The target is a bacterial toxin, and the binder is a nanobody of 126 residues. None of these designs has been made or assayed, so all structures and outcomes are computed predictions.

Target sequence: MTKQMINYVTVPEFDKDFKTLSKKFRTLEKDFGHMKKYTIETFYEKGVPTTAFVPIEGFCGENYTSNKMRKFSCQSLKGRGSASGIRVIFIWEEETRKITFIEIYFKADQANENKERLQKFIKENFG

Starting nanobody: EVQLVESGGGLVQAGDSLRLSCTASGRIFIFPSMAWFRQAPGKEREFVSVIDRSDGSTDYADSVRGRFSISADSAKNTVYLQMNSLKPEDTAVYYCAVSSWSNVSLLSSPSQYAHWGQGTQVTVSS

Co-folded model of the target and the binder:
């Protein structure tokens, strides 16, 4: 089986989101790494189906898919399992096998993703 | 960006133990895997050990298995290499490195690592 590495990048706004949330949720870095390994890489590298993230309607194109991860386990949010309320927005590009992390937020602080941020990124990068 | 600082190297005698540390700073959250490599004069950089800090999984080169132990302190963004029963052939510059890839059993090639420390010298005399 051919090994295919995913290229991970972040936008500057994601880095700021992550830093802010890490102050509130001290396990976030470990949880994020766990999510990458057992959800993202399991789906994109091994083809194992998941319900943890879904495409965002209206923000997908021929060569990219915007996704919202709704099942994110956060150890700092004890007793909630994957229903932690942490949301991750990311874009997958099939040809380059690239994932760009756009936004991470806590649902109690922000009900939905910032669609203007997502729309701007798509316009600048995919036209 | 990402900075890696190794420490703990030195001159010891065969049979001694030594503990190396690697502290990471910067944008490390995208890099769950941290590894040790080593390079003796005139030789290629060789894999020693790796840990995935997200789940604690580890792997070791056969030449060090059973003698070396890798561990992580997530609170300090630090990875340790405990080196026991040191031999003259363990003499090398030891480098810390990070990878965004999570499958430790496949992370033995230097080309899989995005950022590297400056290295710390370990010298084992007989």
């Amino acid at each position: 089986m051919t090994k295919q590495m995913i290229n991970y990048v972040t936008v500057p706004e994601f880095d700021k989101d992550f830093k802010t949330l890490s102050k509130k949720f001290r396990t976030l870095e470990k949880d994020f790494g766990h999510m990458k390994k057992y959800t993202i890489e399991t789906f994109y590298e091994k083809g194992v189906p998941t319900t943890a993230f879904v495409p965002i309607e209206g923000f997908c194109g021929e060569n990219y898919t915007s996704n919202k991860m709704r099942k994110f386990s956060c150890q700092s949010l004890k007793g909630r399992g994957s229903a932690s309320g942490i949301r991750v927005i990311f874009i997958w590009e099939e040809e380059t096998r690239k994932i760009t992390f756009i936004e991470i937020y806590f649902k109690a602080d922000q009900a939905n993703e910032n669609k203007e941020r997502l729309q701007k990124f798509i316009k600048e990068n995919f036209g | 960006e990402v900075q890696l600082v190794e420490s703990g190297g030195g001159l010891v005698q065969a049979g001694d133990s030594l503990r190396l540390s690697c502290t990471a700073s910067g944008r490390i959250f995208i890099f769950p895997s941290m590894a040790w490599f080593r390079q003796a004069p005139g030789k290629e950089r060789e894999f020693v050990s790796v840990i995935d800090r997200s789940d604690g999984s580890t792997d070791y080169a056969d030449s060090v298995r059973g003698r070396f132990s890798i561990s992580a302190d997530s609170a300090k963004n630090t990875v340790y290499l405990q080196m026991n029963s040191l031999k003259p052939e363990d003499t090398a510059v030891y480098y810390c490195a990070v990878s965004s890839w999570s499958n430790v059993s496949l992370l033995s090639s230097p080309s899989q690592y995005a950022h590297w420390g400056q290295g710390t010298q370990v010298t084992v005399s007989s």

The site combines the toxin's N-terminal loop and strand, running to T10, with helical surfaces that mix aromatic residues (F14, F18, F32) and charged ones (D15, E29, K36, K37, E41, E45). Numbering is sequential along each chain, with no antibody scheme. Every trial mutates the incumbent, the best nanobody so far, and is compared with it.

## Trial 1

Binder R27 in CDR1 salt-bridges target D15 and hydrogen-bonds to T10. Its neighbour F29 rests against target T10, F14, F18, E29 and F32, while L106 in CDR3 touches target K3. Do R27→E, F29→L and L106→Y sacrifice binding strength?

Yes, predicted strength drops, and the incumbent stays. No reliable pose emerges. Glutamate facing D15 could replace attraction with repulsion, though the mutations cannot be judged separately.

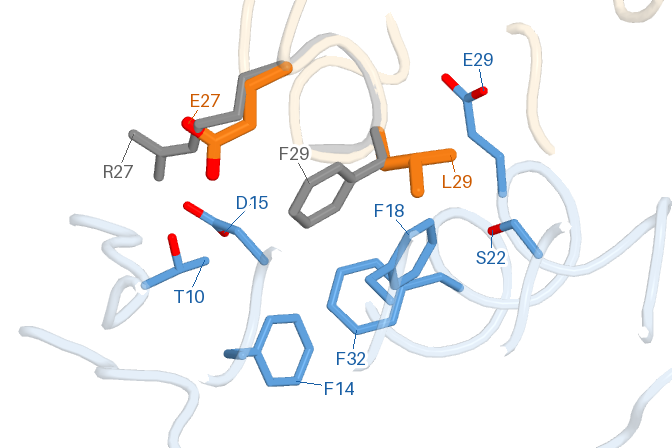
F29→L and R27→E overlaid on the earlier pose near target D15 and F18, with old side chains gray, new ones orange and target residues blue. The close-ups each come from a single predicted structure, whose polar contacts are dashed; the text follows the consensus of the predictions, so the two can differ.

## Trial 2

In CDR1, P32 only grazes target K36. How would binding shift with P32→D?

It would probably strengthen greatly, making this the incumbent. The aspartate salt-bridges K36, and binder S100 gains hydrogen bonds to target N7 and Y8. These additions apparently outweigh lost polar contacts with target E29, K37 and Y38.

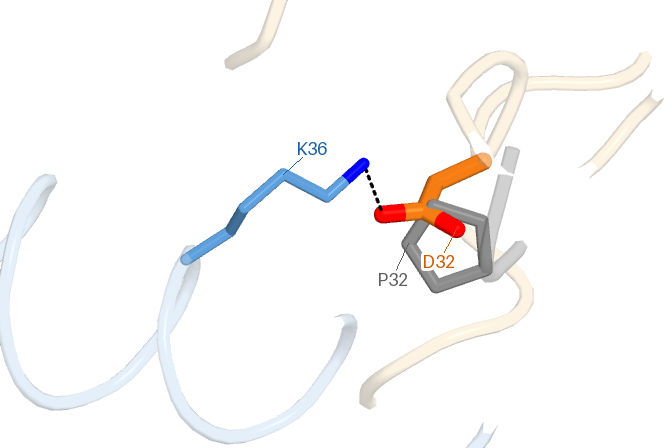
P32→D beside target K36.

## Trial 3

Binder F31 in CDR1 and S105 in CDR3 lack steady target contacts, and Q112 brushes target M5. Are F31→I, S105→G and Q112→R together beneficial, detrimental or neutral?

Strongly detrimental in the prediction, so they are dropped. The binder cannot be placed with confidence, and the old contacts do not explain why.

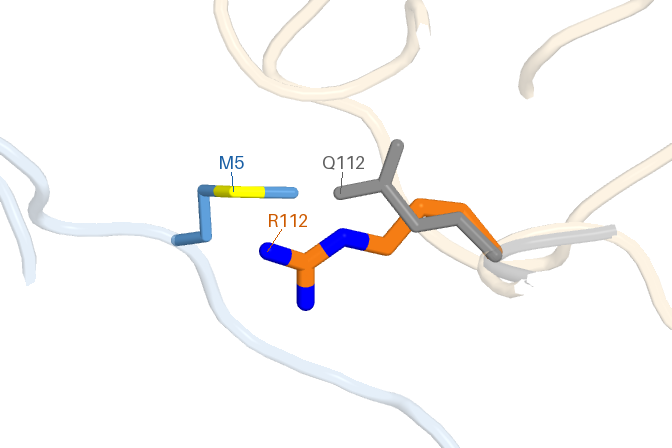
Q112→R overlaid on the earlier pose near target M5.

## Trial 4

I28 in CDR1 lies at the edge of target E29. Is I28→T harmful or helpful to the complex?

It is predicted to help greatly and joins the incumbent. Threonine keeps isoleucine's branched shape but adds a hydroxyl, which hydrogen-bonds to E29 and probably suits that acid better. Binder I30 also settles against target Y8 and F101, and N103 bonds to the target's Q4 backbone.

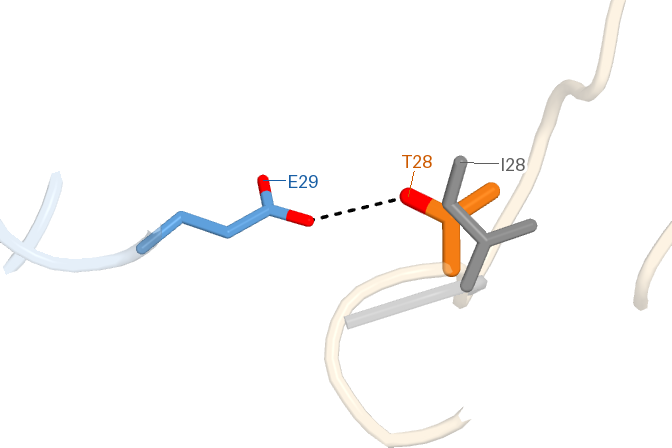
I28→T beside target E29.

## Trial 5

In CDR3, W101 lies along target M5, I6 and N7. Binder S102 hydrogen-bonds to the target's I6 backbone and E45, and Q112 skims M5. What happens with W101→H, S102→F and Q112→V?

Binding probably deteriorates sharply, and the incumbent holds. Histidine touches M5 and bonds to I6, and valine also reaches M5. Phenylalanine contacts target Y8, K36, K37 and E41, but serine's hydrogen bonds vanish, as does the one from binder S100 to target N7. The added packing seems a poor exchange.

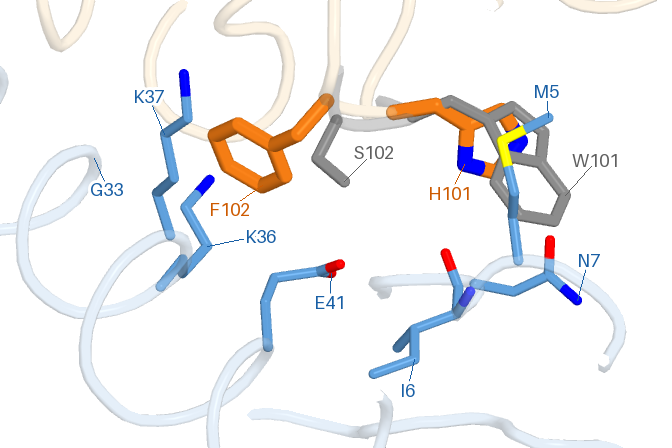
S102→F and W101→H near target M5, I6 and E41, with the old binder overlaid on the new pose.

## Trial 6

Binder T28 hydrogen-bonds to target E29, N103 to the Q4 backbone, and S105 now to K3. Do T28→F, N103→S and S105→G cost binding strength?

Yes, heavily by prediction, and they are discarded. No dependable pose results. All three alter hydrogen-bonding side chains, and phenylalanine lacks the hydroxyl that appeared useful in trial 4.

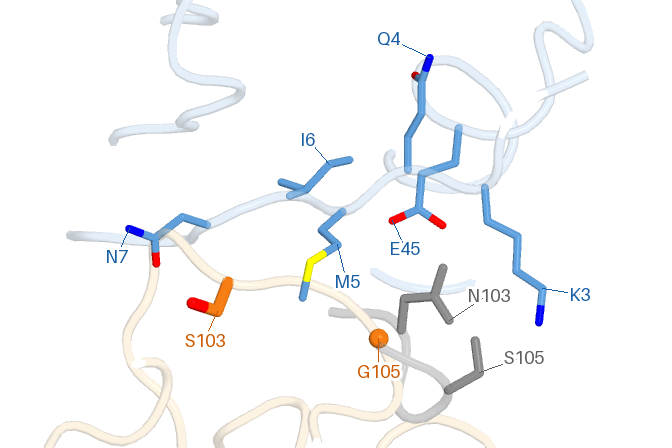
N103→S and S105→G overlaid on the earlier pose near target K3 and Q4.

## Trial 7

R53 in CDR2 sits loosely by target E29. In CDR3, L107 presses on target M5, which Q112 just reaches. How would binding respond to R53→D, L107→M and Q112→I?

It would likely weaken greatly, leaving the incumbent in place. The pose becomes uncertain. Aspartate near E29 could be repelled, but its share of the loss is unknown.

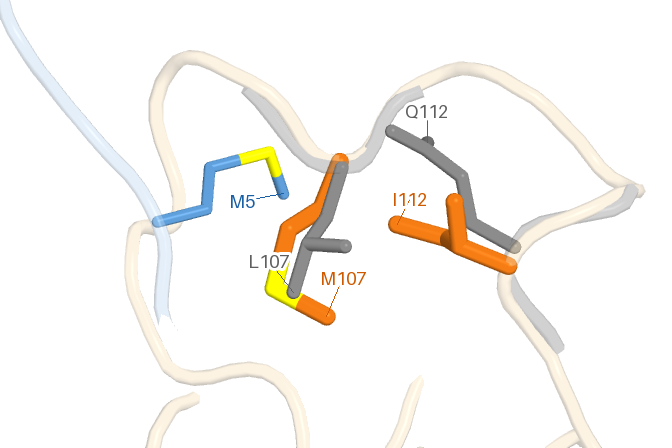
L107→M and Q112→I overlaid on the earlier pose near target M5.

## Trial 8

I30 in CDR1 nestles against target Y8, T10 and F101. Which label fits I30→L: beneficial, detrimental or neutral?

Detrimental, by a large predicted margin, and it is set aside. Leucine keeps Y8 and T10 but loses F101. Although CDR2 gains contacts with target K37 and Y38, binder S100 loses its hydrogen bonds to N7 and Y8, which may be the greater cost.

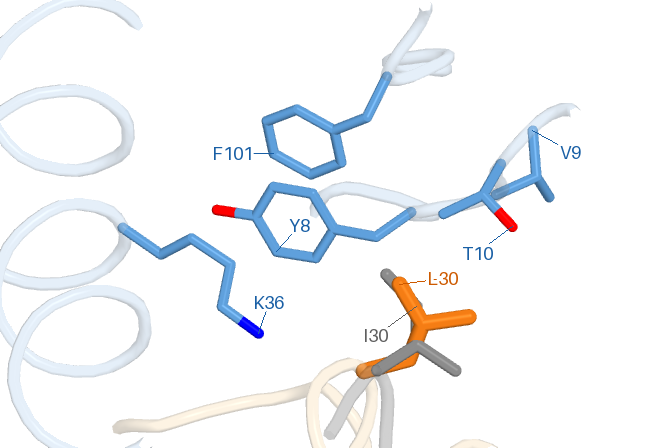
I30→L among target Y8, T10 and F101.

## Trial 9

Binder I30 still touches target Y8, T10 and F101, and S33 in CDR1 has no steady partner. D52 in CDR2 salt-bridges target K37 but lies near the like-charged E41. Is combining I30→L, S33→N and D52→S harmful or helpful?

Helpful, as modelled, and all three enter the incumbent. Leucine contacts target Y8, V9 and T10, asparagine finds no partner, and serine grazes K37. Binder L106 gains target Q4, and S100 keeps its bonds this time. Since leucine alone fared badly, the companion mutations apparently make the difference, perhaps by relieving repulsion from E41.

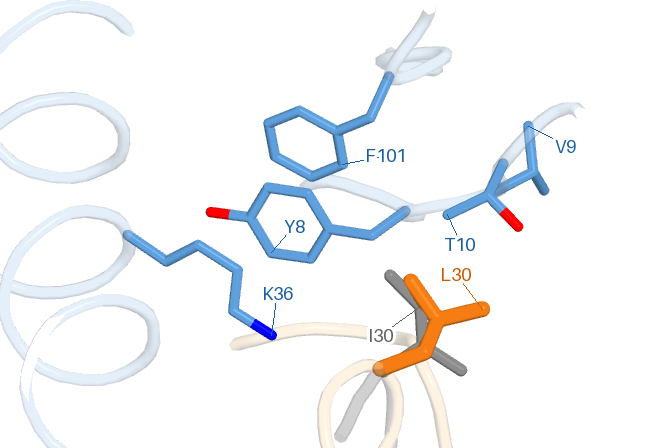
I30→L near target Y8, V9 and T10.

## Trial 10

Binder F29 contacts target T10, F14, D15, F18, E29 and F32, while L30 covers Y8 through T10. S100 in CDR3 hydrogen-bonds to target N7 and Y8. What happens with F29→W, L30→A and S100→T?

Binding probably improves, giving a new incumbent. Tryptophan lies against target D15, F18, K19 and E29, and hydrogen-bonds to D15 as phenylalanine cannot. Alanine scarcely reaches Y8, while threonine preserves the N7 bond and backbone pairing with Y8. Tryptophan's bond may contribute, but nothing isolates it.

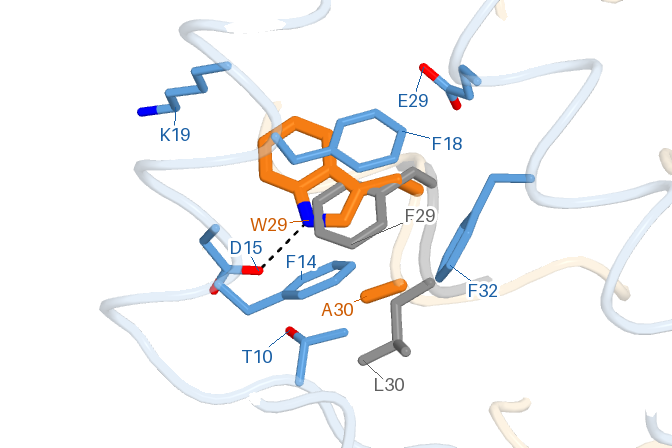
F29→W and L30→A near target D15, F18 and K19.

## Trial 11

Binder R27 pairs with target D15, S102 bonds to I6 and E45, and N103 to the Q4 backbone. Do R27→L, S102→D and N103→P give up binding strength?

Yes, a large loss is predicted, and the incumbent stands. There is no trustworthy pose. Leucine cannot form a salt bridge, aspartate would approach target E41 and E45, and proline restricts the backbone, so any could be responsible.

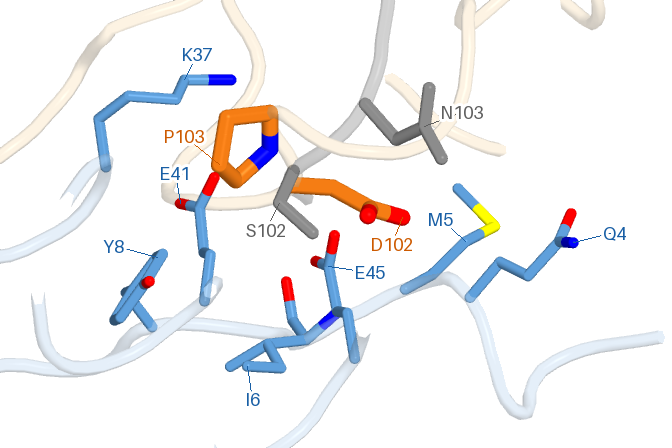
S102→D and N103→P overlaid on the earlier pose near target Q4, E41 and E45.

## Trial 12

Binder T28 bonds to target E29, D32 pairs with K36, and L106 leans on Q4 and M5. How would binding shift with T28→N, D32→G and L106→T?

It would likely weaken severely, so none is kept. No convincing placement is found. Glycine removes the charge that appeared so useful in trial 2, a plausible but unisolated cause.

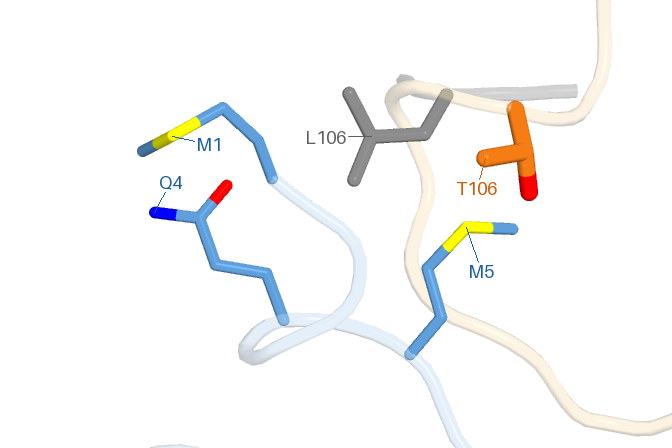
L106→T overlaid on the earlier pose near target Q4 and M5.

## Trial 13

Binder A30 grazes target Y8, T100 bonds to N7 and Y8, and S102 to I6 and E45. Are A30→S, T100→S and S102→A beneficial, detrimental or neutral?

Markedly detrimental in the model, and the incumbent remains. Binder S30 brushes target T10, and S100 regains an extra bond to Y8. A102 keeps backbone pairing with I6 but loses the side-chain bonds to I6 and E45, while binder N103 and L106 release target Q4. Earlier incumbents carried S100, so the missing hydroxyl at 102 is a likelier cause.

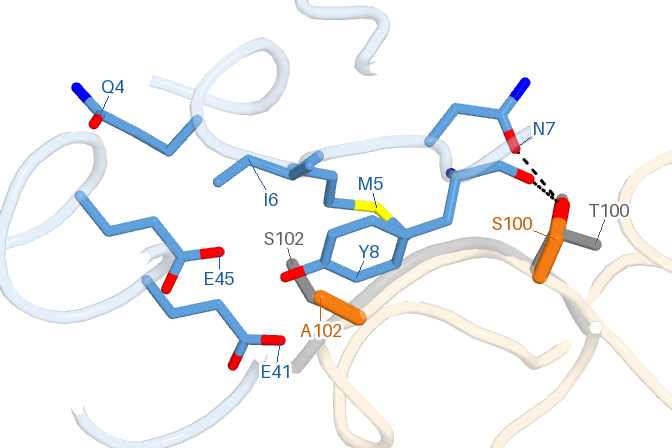
S102→A and T100→S near target I6, N7, Y8 and E45.

## Trial 14

In CDR3, S102 bonds to target I6 and E45, N103 to the Q4 backbone, and L106 touches Q4 and M5. Would S102→W, N103→T and L106→N harm or help the complex?

They are predicted to harm it greatly and are dropped. The pose is unreliable. Tryptophan may crowd serine's position, and asparagine offers M5 less hydrophobic surface.

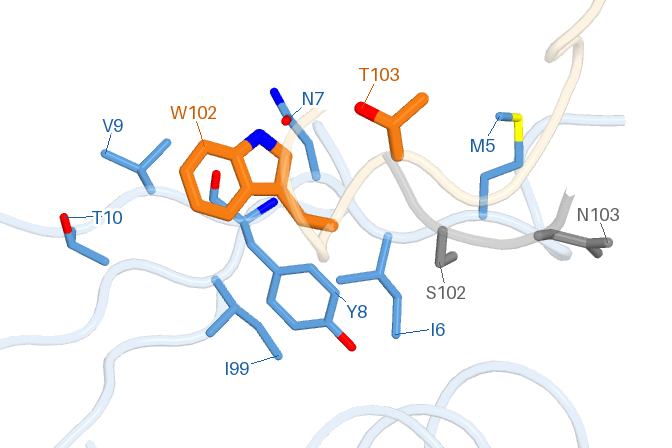
S102→W and N103→T overlaid on the earlier pose near target M5, I6 and N7.

## Trial 15

S54 in CDR2 sits against target G33 and K37, hydrogen-bonding to G33's backbone and, through its own backbone, to H34. What happens with S54→D?

Binding probably deteriorates steeply, and the incumbent is retained. No confident pose survives. Despite the nearby lysine, aspartate probably fits poorly because it is larger and cannot donate serine's hydrogen bond to a backbone carbonyl.

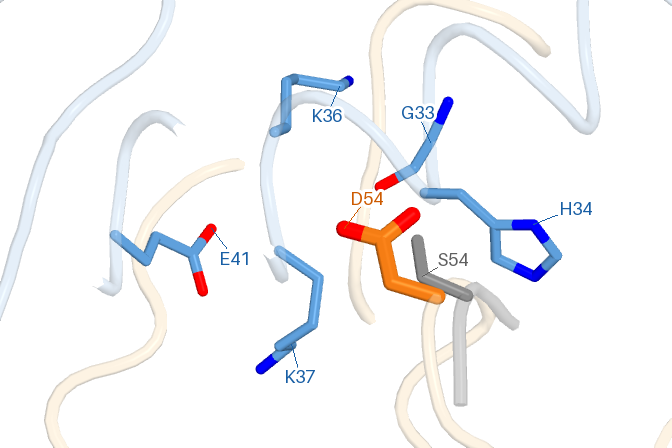
S54→D overlaid on the earlier pose near target G33, H34 and K37.

## What the target wants

The best design comes from trial 10 and carries I28→T, F29→W, I30→A, P32→D, S33→N, D52→S and S100→T. Its modelled interface is confident, and its predicted binding is far better than the starting nanobody's.

Final nanobody: EVQLVESGGGLVQAGDSLRLSCTASGRTWAFDNMAWFRQAPGKEREFVSVISRSDGSTDYADSVRGRFSISADSAKNTVYLQMNSLKPEDTAVYYCAVSTWSNVSLLSSPSQYAHWGQGTQVTVSS

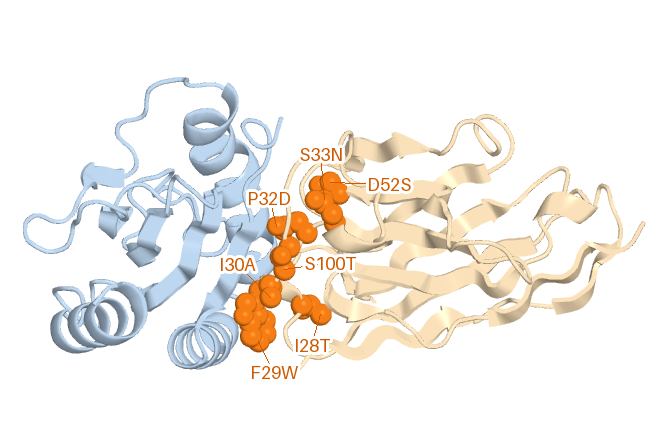
The final complex, with the target pale blue, the binder pale orange and side chains that differ from the start as orange spheres.

In CDR1, the predictions most clearly favor an acid at 32 facing target K36 and a small hydroxyl at 28 facing target E29. Less directly, they support arginine at 27 for target D15 and an aromatic at 29 against target F18. Position 30 depends on its context.

In CDR2, they favor serine at 54 against target G33, flanked by R53 and D55, which pair with target E29 and K37. In CDR3, they favor serine or threonine at 100 and serine at 102 to hydrogen-bond along the target's N-terminal segment. Binder N103 holds target Q4, while W101, L106 and L107 cover target M5.

The predictions argue against aspartate at 54. With less certainty, because these mutations came in groups, they also discourage replacing S102, placing acids opposite target acids, and stripping the polar contacts from CDR1.